# Antibody variants against an Actinomadura lipoyl domain-containing protein

The target was a lipoyl domain-containing protein from Actinomadura.

Target sequence: MESALVPLVVPQLGTAMDEVAVSRWLVQVGDAVRRGDPVVEIEAAKATSELEAPVDGVVTAIHVAEDAEIEVGQLLAEFEDRS

Starting antibody Fv, numbered sequentially along each chain: VH: QVQLPESGPRLVKPSETLSLTCSVSGESVSSSHYAWTWIRQHPGKGLEWIGNIFASEMTFYSPSLKTRLTISIDTSKNQFYLRLNSATAADTAVYYCARIKFVRAEGPGISYKMDVWGQGTTVTVSS VL: DIVMTQSPLSLPVTPGEPASISCRSSQSLLSGGGSSTLDWYLQKPGQSPQLLIYLVSKRASGVPDRFSGSGSGTYFTLKISRVEAEDVGVYYCMQSILVFPTFGQGTKVEIK

Computed backbone of the complex, before any changes:
Amino acid sequence: MESALVPLVVPQLGTAMDEVAVSRWLVQVGDAVRRGDPVVEIEAAKATSELEAPVDGVVTAIHVAEDAEIEVGQLLAEFEDRS
Amino acid sequence: QVQLPESGPRLVKPSETLSLTCSVSGESVSSSHYAWTWIRQHPGKGLEWIGNIFASEMTFYSPSLKTRLTISIDTSKNQFYLRLNSATAADTAVYYCARIKFVRAEGPGISYKMDVWGQGTTVTVSS
Amino acid sequence: DIVMTQSPLSLPVTPGEPASISCRSSQSLLSGGGSSTLDWYLQKPGQSPQLLIYLVSKRASGVPDRFSGSGSGTYFTLKISRVEAEDVGVYYCMQSILVFPTFGQGTKVEIK
Repeated sequence: MESALVPLVVPQLGTAMDEVAVSRWLVQVGDAVRRGDPVVEIEAAKATSELEAPVDGVVTAIHVAEDAEIEVGQLLAEFEDRS
Repeated sequence: QVQLPESGPRLVKPSETLSLTCSVSGESVSSSHYAWTWIRQHPGKGLEWIGNIFASEMTFYSPSLKTRLTISIDTSKNQFYLRLNSATAADTAVYYCARIKFVRAEGPGISYKMDVWGQGTTVTVSS
Repeated sequence: DIVMTQSPLSLPVTPGEPASISCRSSQSLLSGGGSSTLDWYLQKPGQSPQLLIYLVSKRASGVPDRFSGSGSGTYFTLKISRVEAEDVGVYYCMQSILVFPTFGQGTKVEIK
């Protein structure tokens, strides 16, 4: 069985991505997830977005605290692909 | 033996779209283990990153190019593409595709490396 | 944007002598766990770039042990303990702390 290291990164959510922050984490390290599960809420401008698990697998690391300011392309979390 | 040959027209007229294909063999473009990237090199200059595409088809583009740039994947052909609209002479370069491998850092963290590169294709934008 | 600045930009060398190239980033390249996300690539004359070093100090497959990388945070060094004729080319550092990589300007290593 081969596992893969898969990152979750801040996507481009619109035309302006100034002042983007993690609102809250919906998972913790060690949690099992399925592709498409919401894992983190981020706040950009006045809107909140949920980012989804990129694979079926396990959360292996979270790199950014709640309320931390973040930018497009920044690493948020790591997953081990268990598909 | 992953290979990433680039292909496309070598001469592009100003204002036309520069379109290139990276044909991937030995690895699936849809593998979650990798992402895919375009890099270019102007004559006599250094390397310039153009953009990335992930297996999820999420894209990240160089800020200087993003208004003209599209990168896409076709999993049935195992290829990914570069389209750069409204070409000018400033887009004359050697274009490379490369594979990004995600690697675990010694502490918690991910880095990535461009571990396989295509041979490069020269595109000239000229009348 | 993270700016990568290499020094020197041109490095004439004598075979058998050591060589050293520095790379400085405008921002810390420490990931959340304290590892820095810095690669080195070599482009030999007439060839595409090839990975040389990743994660500051890890040699890619097939890279001779005369190449070593070091550094942390904002300052990094590539060393060649004894330059060989096959080592000529342009060396680039690249940061990968964000998915928006940036390359240094390159250091041209050539036989004098």

All structures and changes in binding described here were computed, and none was measured.

## 1. VH His33Asn

Replacement of VH histidine 33 to asparagine, in CDR-H1, left predicted affinity essentially unchanged. Both side chains rested against target Ala4, suggesting that this contact did not need the imidazole ring. The starting design remained the reference.

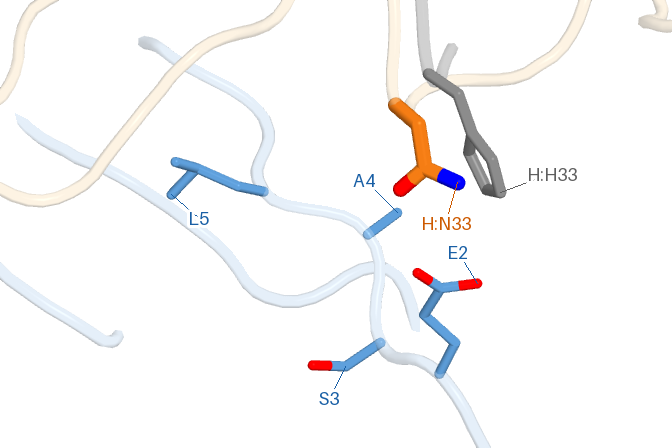
VH His33Asn near target Ser3, Ala4 and Leu5, with the old side chain gray, the new one orange and target residues blue. Here and below, any dashes link polar atoms that lie close in one sampled model; the text follows the consensus of the predictions, so the two can differ.

## 2. VH His33Leu

Changing VH histidine 33 to leucine was predicted to stabilize the complex. Leucine kept the contact with target Ala4 and also reached Asp81, while VH Ser32 moved its hydrogen bond from Asp81 to the backbone of target Pro54. A nonpolar side chain may suit the alanine methyl group better than histidine or asparagine. This variant became the reference.

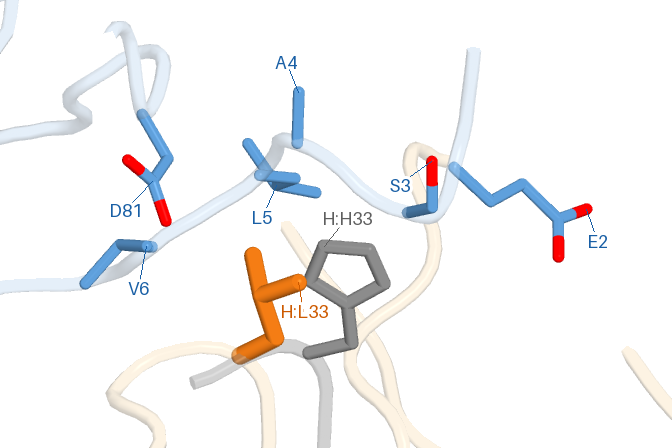
VH His33Leu with target Ala4, Val6 and Asp81.

## 3. VH Phe60Gln

With VH phenylalanine 60 to glutamine, in CDR-H2, predicted affinity fell sharply. The ring had covered target Val9, Pro11, Val72 and Gly73, and the variant could not be placed reliably on the target. A flexible amide was probably a poor cover for this nonpolar patch. Phe60 was retained.

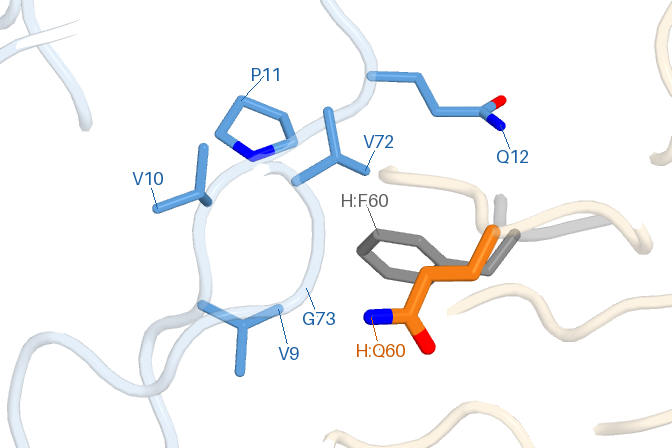
VH Phe60Gln with target Val9, Pro11, Val72 and Gly73.

## 4. VH Ser32Thr

The modelled interaction got weaker with VH serine 32 to threonine, in CDR-H1. Serine had touched target Val6 and hydrogen-bonded to the Pro54 backbone, whereas threonine touched Val55 and bonded to Asp81. VH Leu33 lost its Asp81 contact, although VH Pro108 gained a backbone hydrogen bond to target His63. The added methyl group may have shifted the loop unfavorably, and serine was kept.

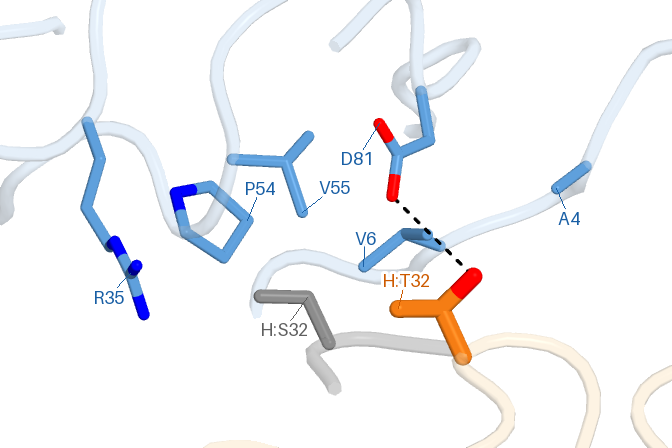
VH Ser32Thr with target Val6, Pro54, Val55 and Asp81.

## 5. VL Val99Leu

The variant carrying VL valine 99 to leucine, in CDR-L3, was predicted to bind more tightly. Leucine met the same target residues, Val9 and Gly73, and restored a backbone-to-backbone hydrogen bond with Gly73 seen in the starting design. VH Phe60 extended to target Val10 and Gln12. VH Ser32 bonded to target Asp81 again in place of Pro54, and VH Leu33 lost Asp81. The longer side chain may have seated the loop better. This variant became the reference.

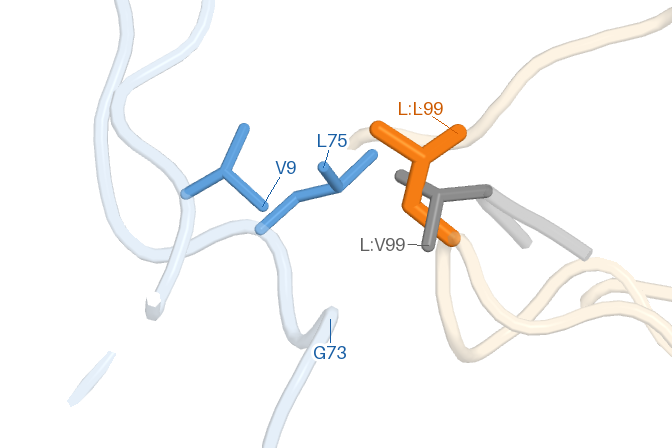
VL Val99Leu with target Val9, Gly73 and Leu75.

## 6. VL Ile97Leu

VL isoleucine 97 to leucine, also in CDR-L3, lowered predicted affinity. Isoleucine had only grazed target Gly73 and Gln74, and leucine grazed Gly73 alone. Target Leu75 gained a contact with VL Leu99 but lost one with VH Phe102. With so little direct contact, the effect may have come through loop shape. The reference was unchanged.

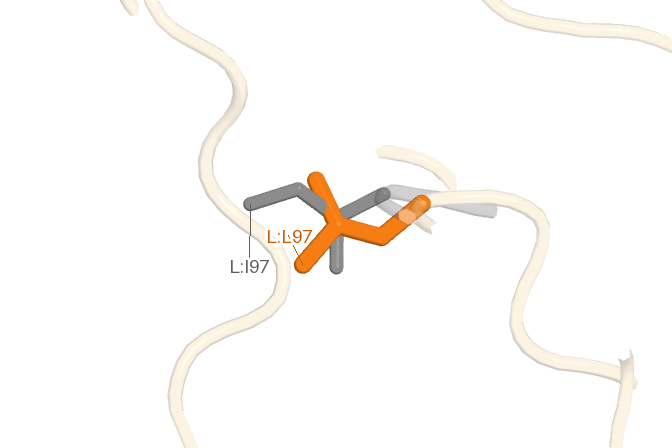
VL Ile97Leu, with no target residue near enough to be drawn.

## 7. VH Met58Ile and Pro108Ser

Together, VH methionine 58 to isoleucine in CDR-H2 and VH proline 108 to serine in CDR-H3 were predicted to destabilize the complex. Methionine had brushed target Val9 and Pro11, while isoleucine made no lasting contact, and VH Phe60 lost target Gln12. Ser108 formed a backbone hydrogen bond to target His63, which proline had only skimmed. This trial alone could not separate the two effects, and the pair was dropped.

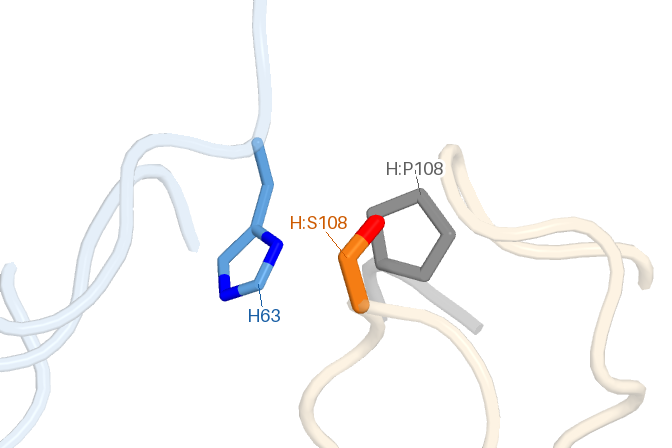
VH Pro108Ser with target His63.

## 8. VH Met58Ile

On its own, VH methionine 58 to isoleucine caused a large fall in predicted affinity. Isoleucine kept a faint contact with target Pro11 but none with Val9. In CDR-H3, VH Phe102 lost target Leu75 and VH Ile110 lost target His63. Branching next to the backbone may have fitted worse than the long, flexible methionine. The larger penalty than in trial 7 suggested that Ser108 had compensated in part. Met58 stayed.

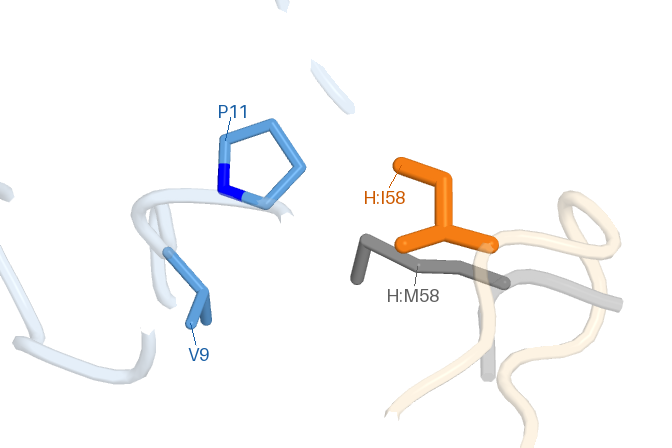
VH Met58Ile with target Val9 and Pro11.

## 9. VH Phe60Arg

VH phenylalanine 60 to arginine was predicted to destabilize the complex severely. Phenylalanine had spanned target Val9 through Gln12 as well as Val72 and Gly73, and with arginine no dependable binding geometry emerged. As with glutamine, the likely cause was a polar group replacing a flat ring on a largely nonpolar surface. The replacement was discarded.

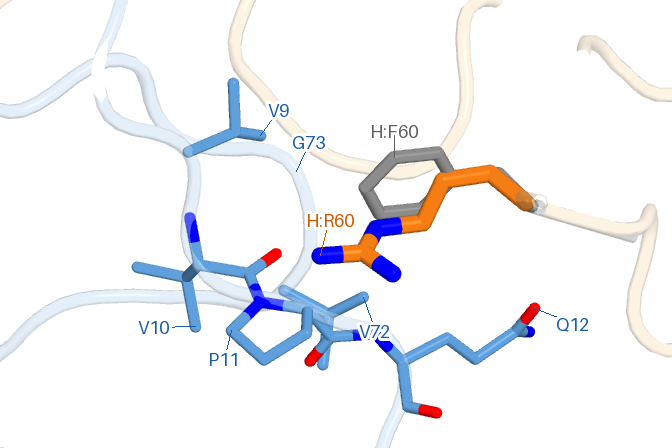
VH Phe60Arg laid onto the reference pose, with target Val9, Val10, Pro11, Gln12, Val72 and Gly73.

## 10. VH Phe102Asn

The modelled interaction became much weaker with VH phenylalanine 102 to asparagine, in CDR-H3. The ring had lain against target Leu5, Pro7 and Leu75. Asparagine kept Pro7 and made a backbone-to-backbone hydrogen bond with Leu5, but VH Ile110 lost target His63 and Glu78, and VH Phe60 lost target Val10. New contacts with target Glu2, including a salt bridge from VH Lys101, apparently could not offset the lost hydrophobic packing. The reference stood.

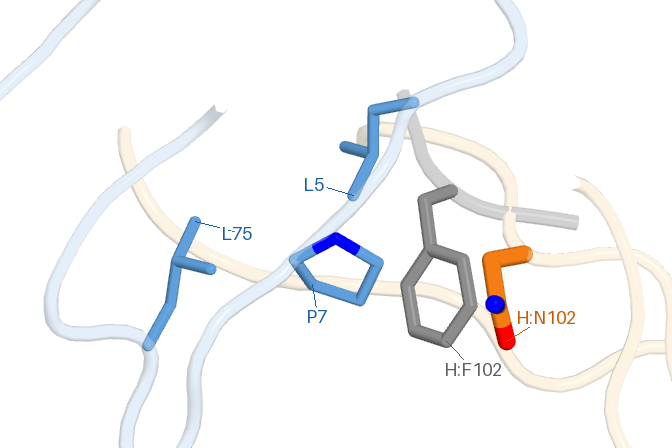
VH Phe102Asn with target Leu5, Pro7 and Leu75.

## 11. VH Ser32Phe

Predicted affinity dropped steeply with VH serine 32 to phenylalanine. The ring kept target Val6 and reached Arg35 and Val55, and VH Phe54 gained target Val9, but the hydrogen bond to target Asp81 disappeared. Since threonine had also done worse despite bonding to Asp81, the site seemed to favor small size as well as a hydroxyl group. Ser32 was retained.

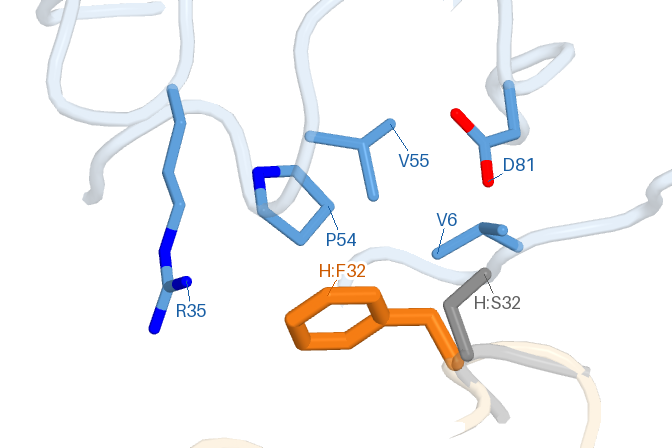
VH Ser32Phe with target Val6, Arg35, Val55 and Asp81.

## 12. VH Met58Leu and Gly109Leu

A variant combining VH methionine 58 to leucine with VH glycine 109 to leucine was predicted to bind far more weakly. Leu58 settled against target Pro11, but Leu109, in CDR-H3, lost glycine's backbone hydrogen bond to target His63. VH Pro108 gained His63, while VH Phe102 lost target Leu75 and VL Leu99 lost its packing against target Gly73. Glycine may have allowed a loop shape closed to leucine, although neither replacement was tested alone. Both were dropped.

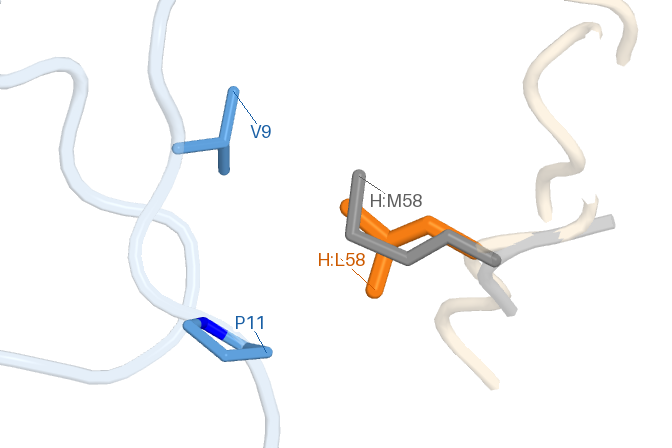
VH Met58Leu with target Val9 and Pro11.

## 13. VH Phe102Tyr

VH phenylalanine 102 to tyrosine weakened the modelled interaction. Tyrosine kept target Pro7 but lost Leu5 and Leu75, and VH Ile110 lost target His63. The penalty was smaller than with asparagine, consistent with the ring being useful but its hydroxyl being poorly accommodated among leucines. Phenylalanine stayed.

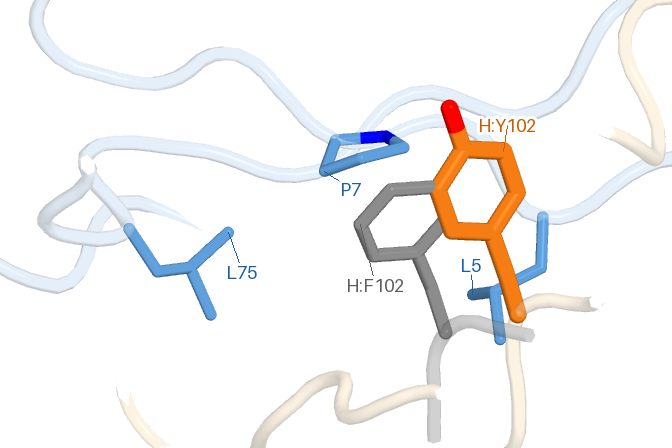
VH Phe102Tyr with target Leu5, Pro7 and Leu75.

## 14. VH Met58Ile and VL Gly32Leu

Pairing VH methionine 58 to isoleucine with VL glycine 32 to leucine, in CDR-L1, lowered predicted affinity. Ile58 rested on target Pro11, and VL Leu32 lost glycine's marginal contact with target His63. As in trial 8, VH Phe102 lost target Leu75 and VH Ile110 lost His63. The contacts did not clearly explain why the penalty was milder than for Ile58 alone. The reference was unchanged.

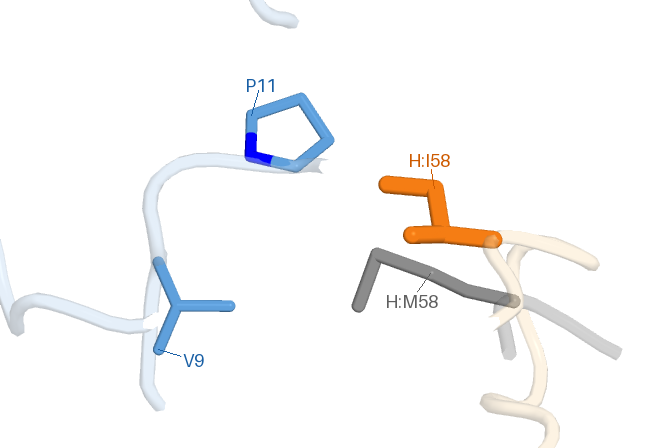
VH Met58Ile with target Val9 and Pro11.

## 15. VH Phe102Leu and VL Phe100Met

VH phenylalanine 102 to leucine with VL phenylalanine 100 to methionine, in CDR-L3, was predicted to destabilize the complex greatly. Leu102 kept only target Pro7, while Met100 firmed up a slight contact with target Gln12. Despite scattered gains elsewhere, VH Ile110 lost target His63 and Glu78, and VH Phe60 lost target Val10. These losses resembled those with Asn102, but either ring's removal could have contributed. Neither replacement was kept.

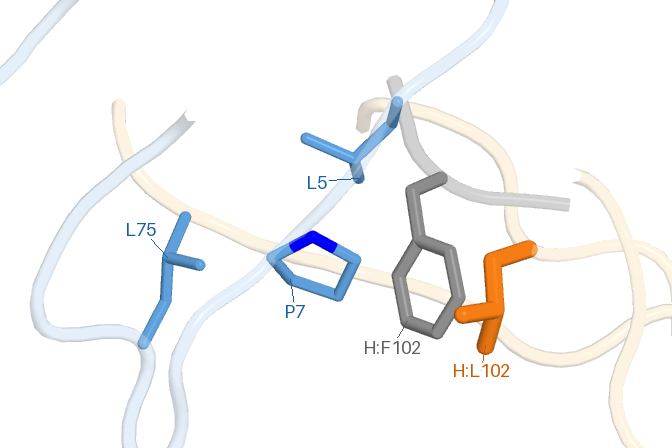
VH Phe102Leu with target Leu5, Pro7 and Leu75.

## 16. VL Leu98Phe

With VL leucine 98 to phenylalanine, in CDR-L3, the antibody was predicted to bind more weakly. Both residues contacted target Glu71, Gly73 and Gln74, but VH Phe60, Phe102 and Ile110 lost target Val10, Leu75 and His63, respectively. The bulkier ring may have tilted the antibody without finding new partners. Leucine was retained.

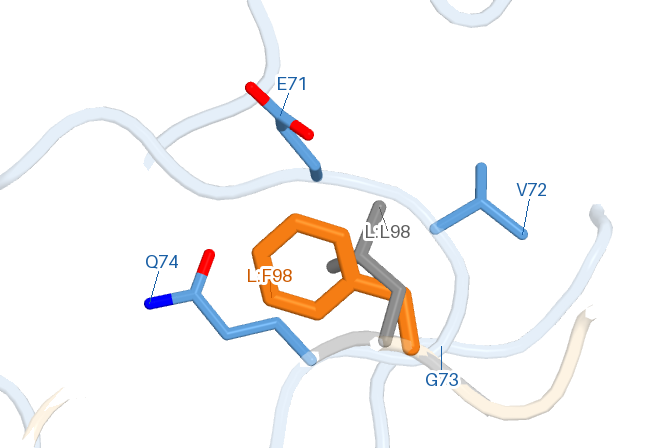
VL Leu98Phe with target Glu71, Gly73 and Gln74.

## 17. VH Ala55Ser and Pro108Ser

Predicted affinity rose with VH alanine 55 to serine, in CDR-H2, combined with VH proline 108 to serine. Neither residue at position 55 held a stable target contact. Ser108 again turned a glancing contact with target His63 into a backbone hydrogen bond, while VH Lys101 gained target Glu2 and VH Phe60 lost target Val72. Removing proline may have freed the loop to approach His63, but the gain could not be assigned to either replacement. This variant became the reference.

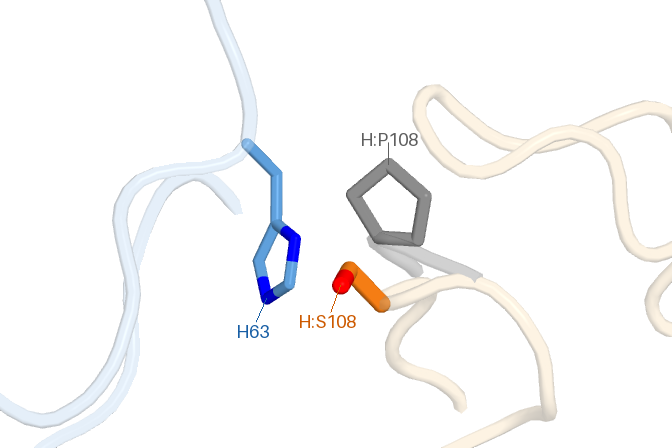
VH Pro108Ser with target His63.

## 18. VH Met58Ile

In this reference, VH methionine 58 to isoleucine made the modelled interaction much weaker. Methionine had rested against target Pro11, whereas isoleucine had no persistent partner. VH Ile110 lost target Pro7 while gaining Ala77, and VL Tyr54 lost a hydrogen bond to target Glu2. Ser108 was therefore not enough to make isoleucine acceptable, and Met58 was kept.

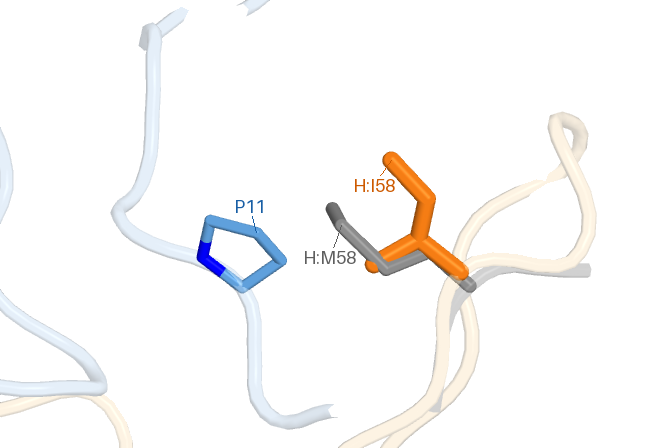
VH Met58Ile with target Pro11.

## Best design and target preferences

The best design, from trial 17, carried VH Leu33, Ser55 and Ser108 and VL Leu99. It was predicted to bind far more tightly than the starting design, with a confidently modelled interface.

Its sequence: VH: QVQLPESGPRLVKPSETLSLTCSVSGESVSSSLYAWTWIRQHPGKGLEWIGNIFSSEMTFYSPSLKTRLTISIDTSKNQFYLRLNSATAADTAVYYCARIKFVRAEGSGISYKMDVWGQGTTVTVSS VL: DIVMTQSPLSLPVTPGEPASISCRSSQSLLSGGGSSTLDWYLQKPGQSPQLLIYLVSKRASGVPDRFSGSGSGTYFTLKISRVEAEDVGVYYCMQSILLFPTFGQGTKVEIK

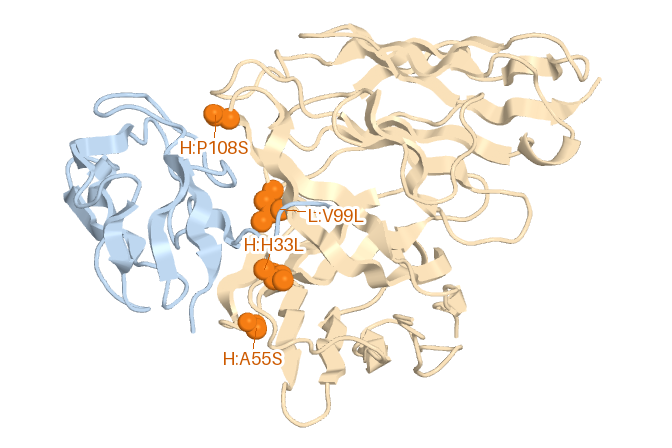
The whole final complex, with the target pale blue, the antibody pale orange and side chains that differ from the start as orange spheres.

The predictions favored covering two nonpolar patches on the target. At target Val9, Pro11 and Gly73, they favored phenylalanine at VH 60, flanked by methionine at VH 58 and leucine at VL 99. At target Leu5, Pro7 and Leu75, they favored phenylalanine at VH 102, alongside VH Ile110, which was never varied. Leucine was also preferred at VH 33, against target Ala4, and at VL 98, against target Glu71, Gly73 and Gln74.

Polar contacts completed the modelled interface. The small VH Ser32 bonded to target Asp81, and backbone hydrogen bonds joined VL Leu99 to target Gly73 and VH Ser108 to target His63, with Ser108 favored in combination with VH Ser55. VH Arg104 and Lys113, both untested, formed salt bridges with target Glu78 and Glu2.

The predictions disfavored polar side chains at VH 60 and 102, isoleucine at VH 58, leucine at VL 97, and added bulk at VH 32 or VL 98. New peripheral contacts generally did not make up for disturbing the two nonpolar patches.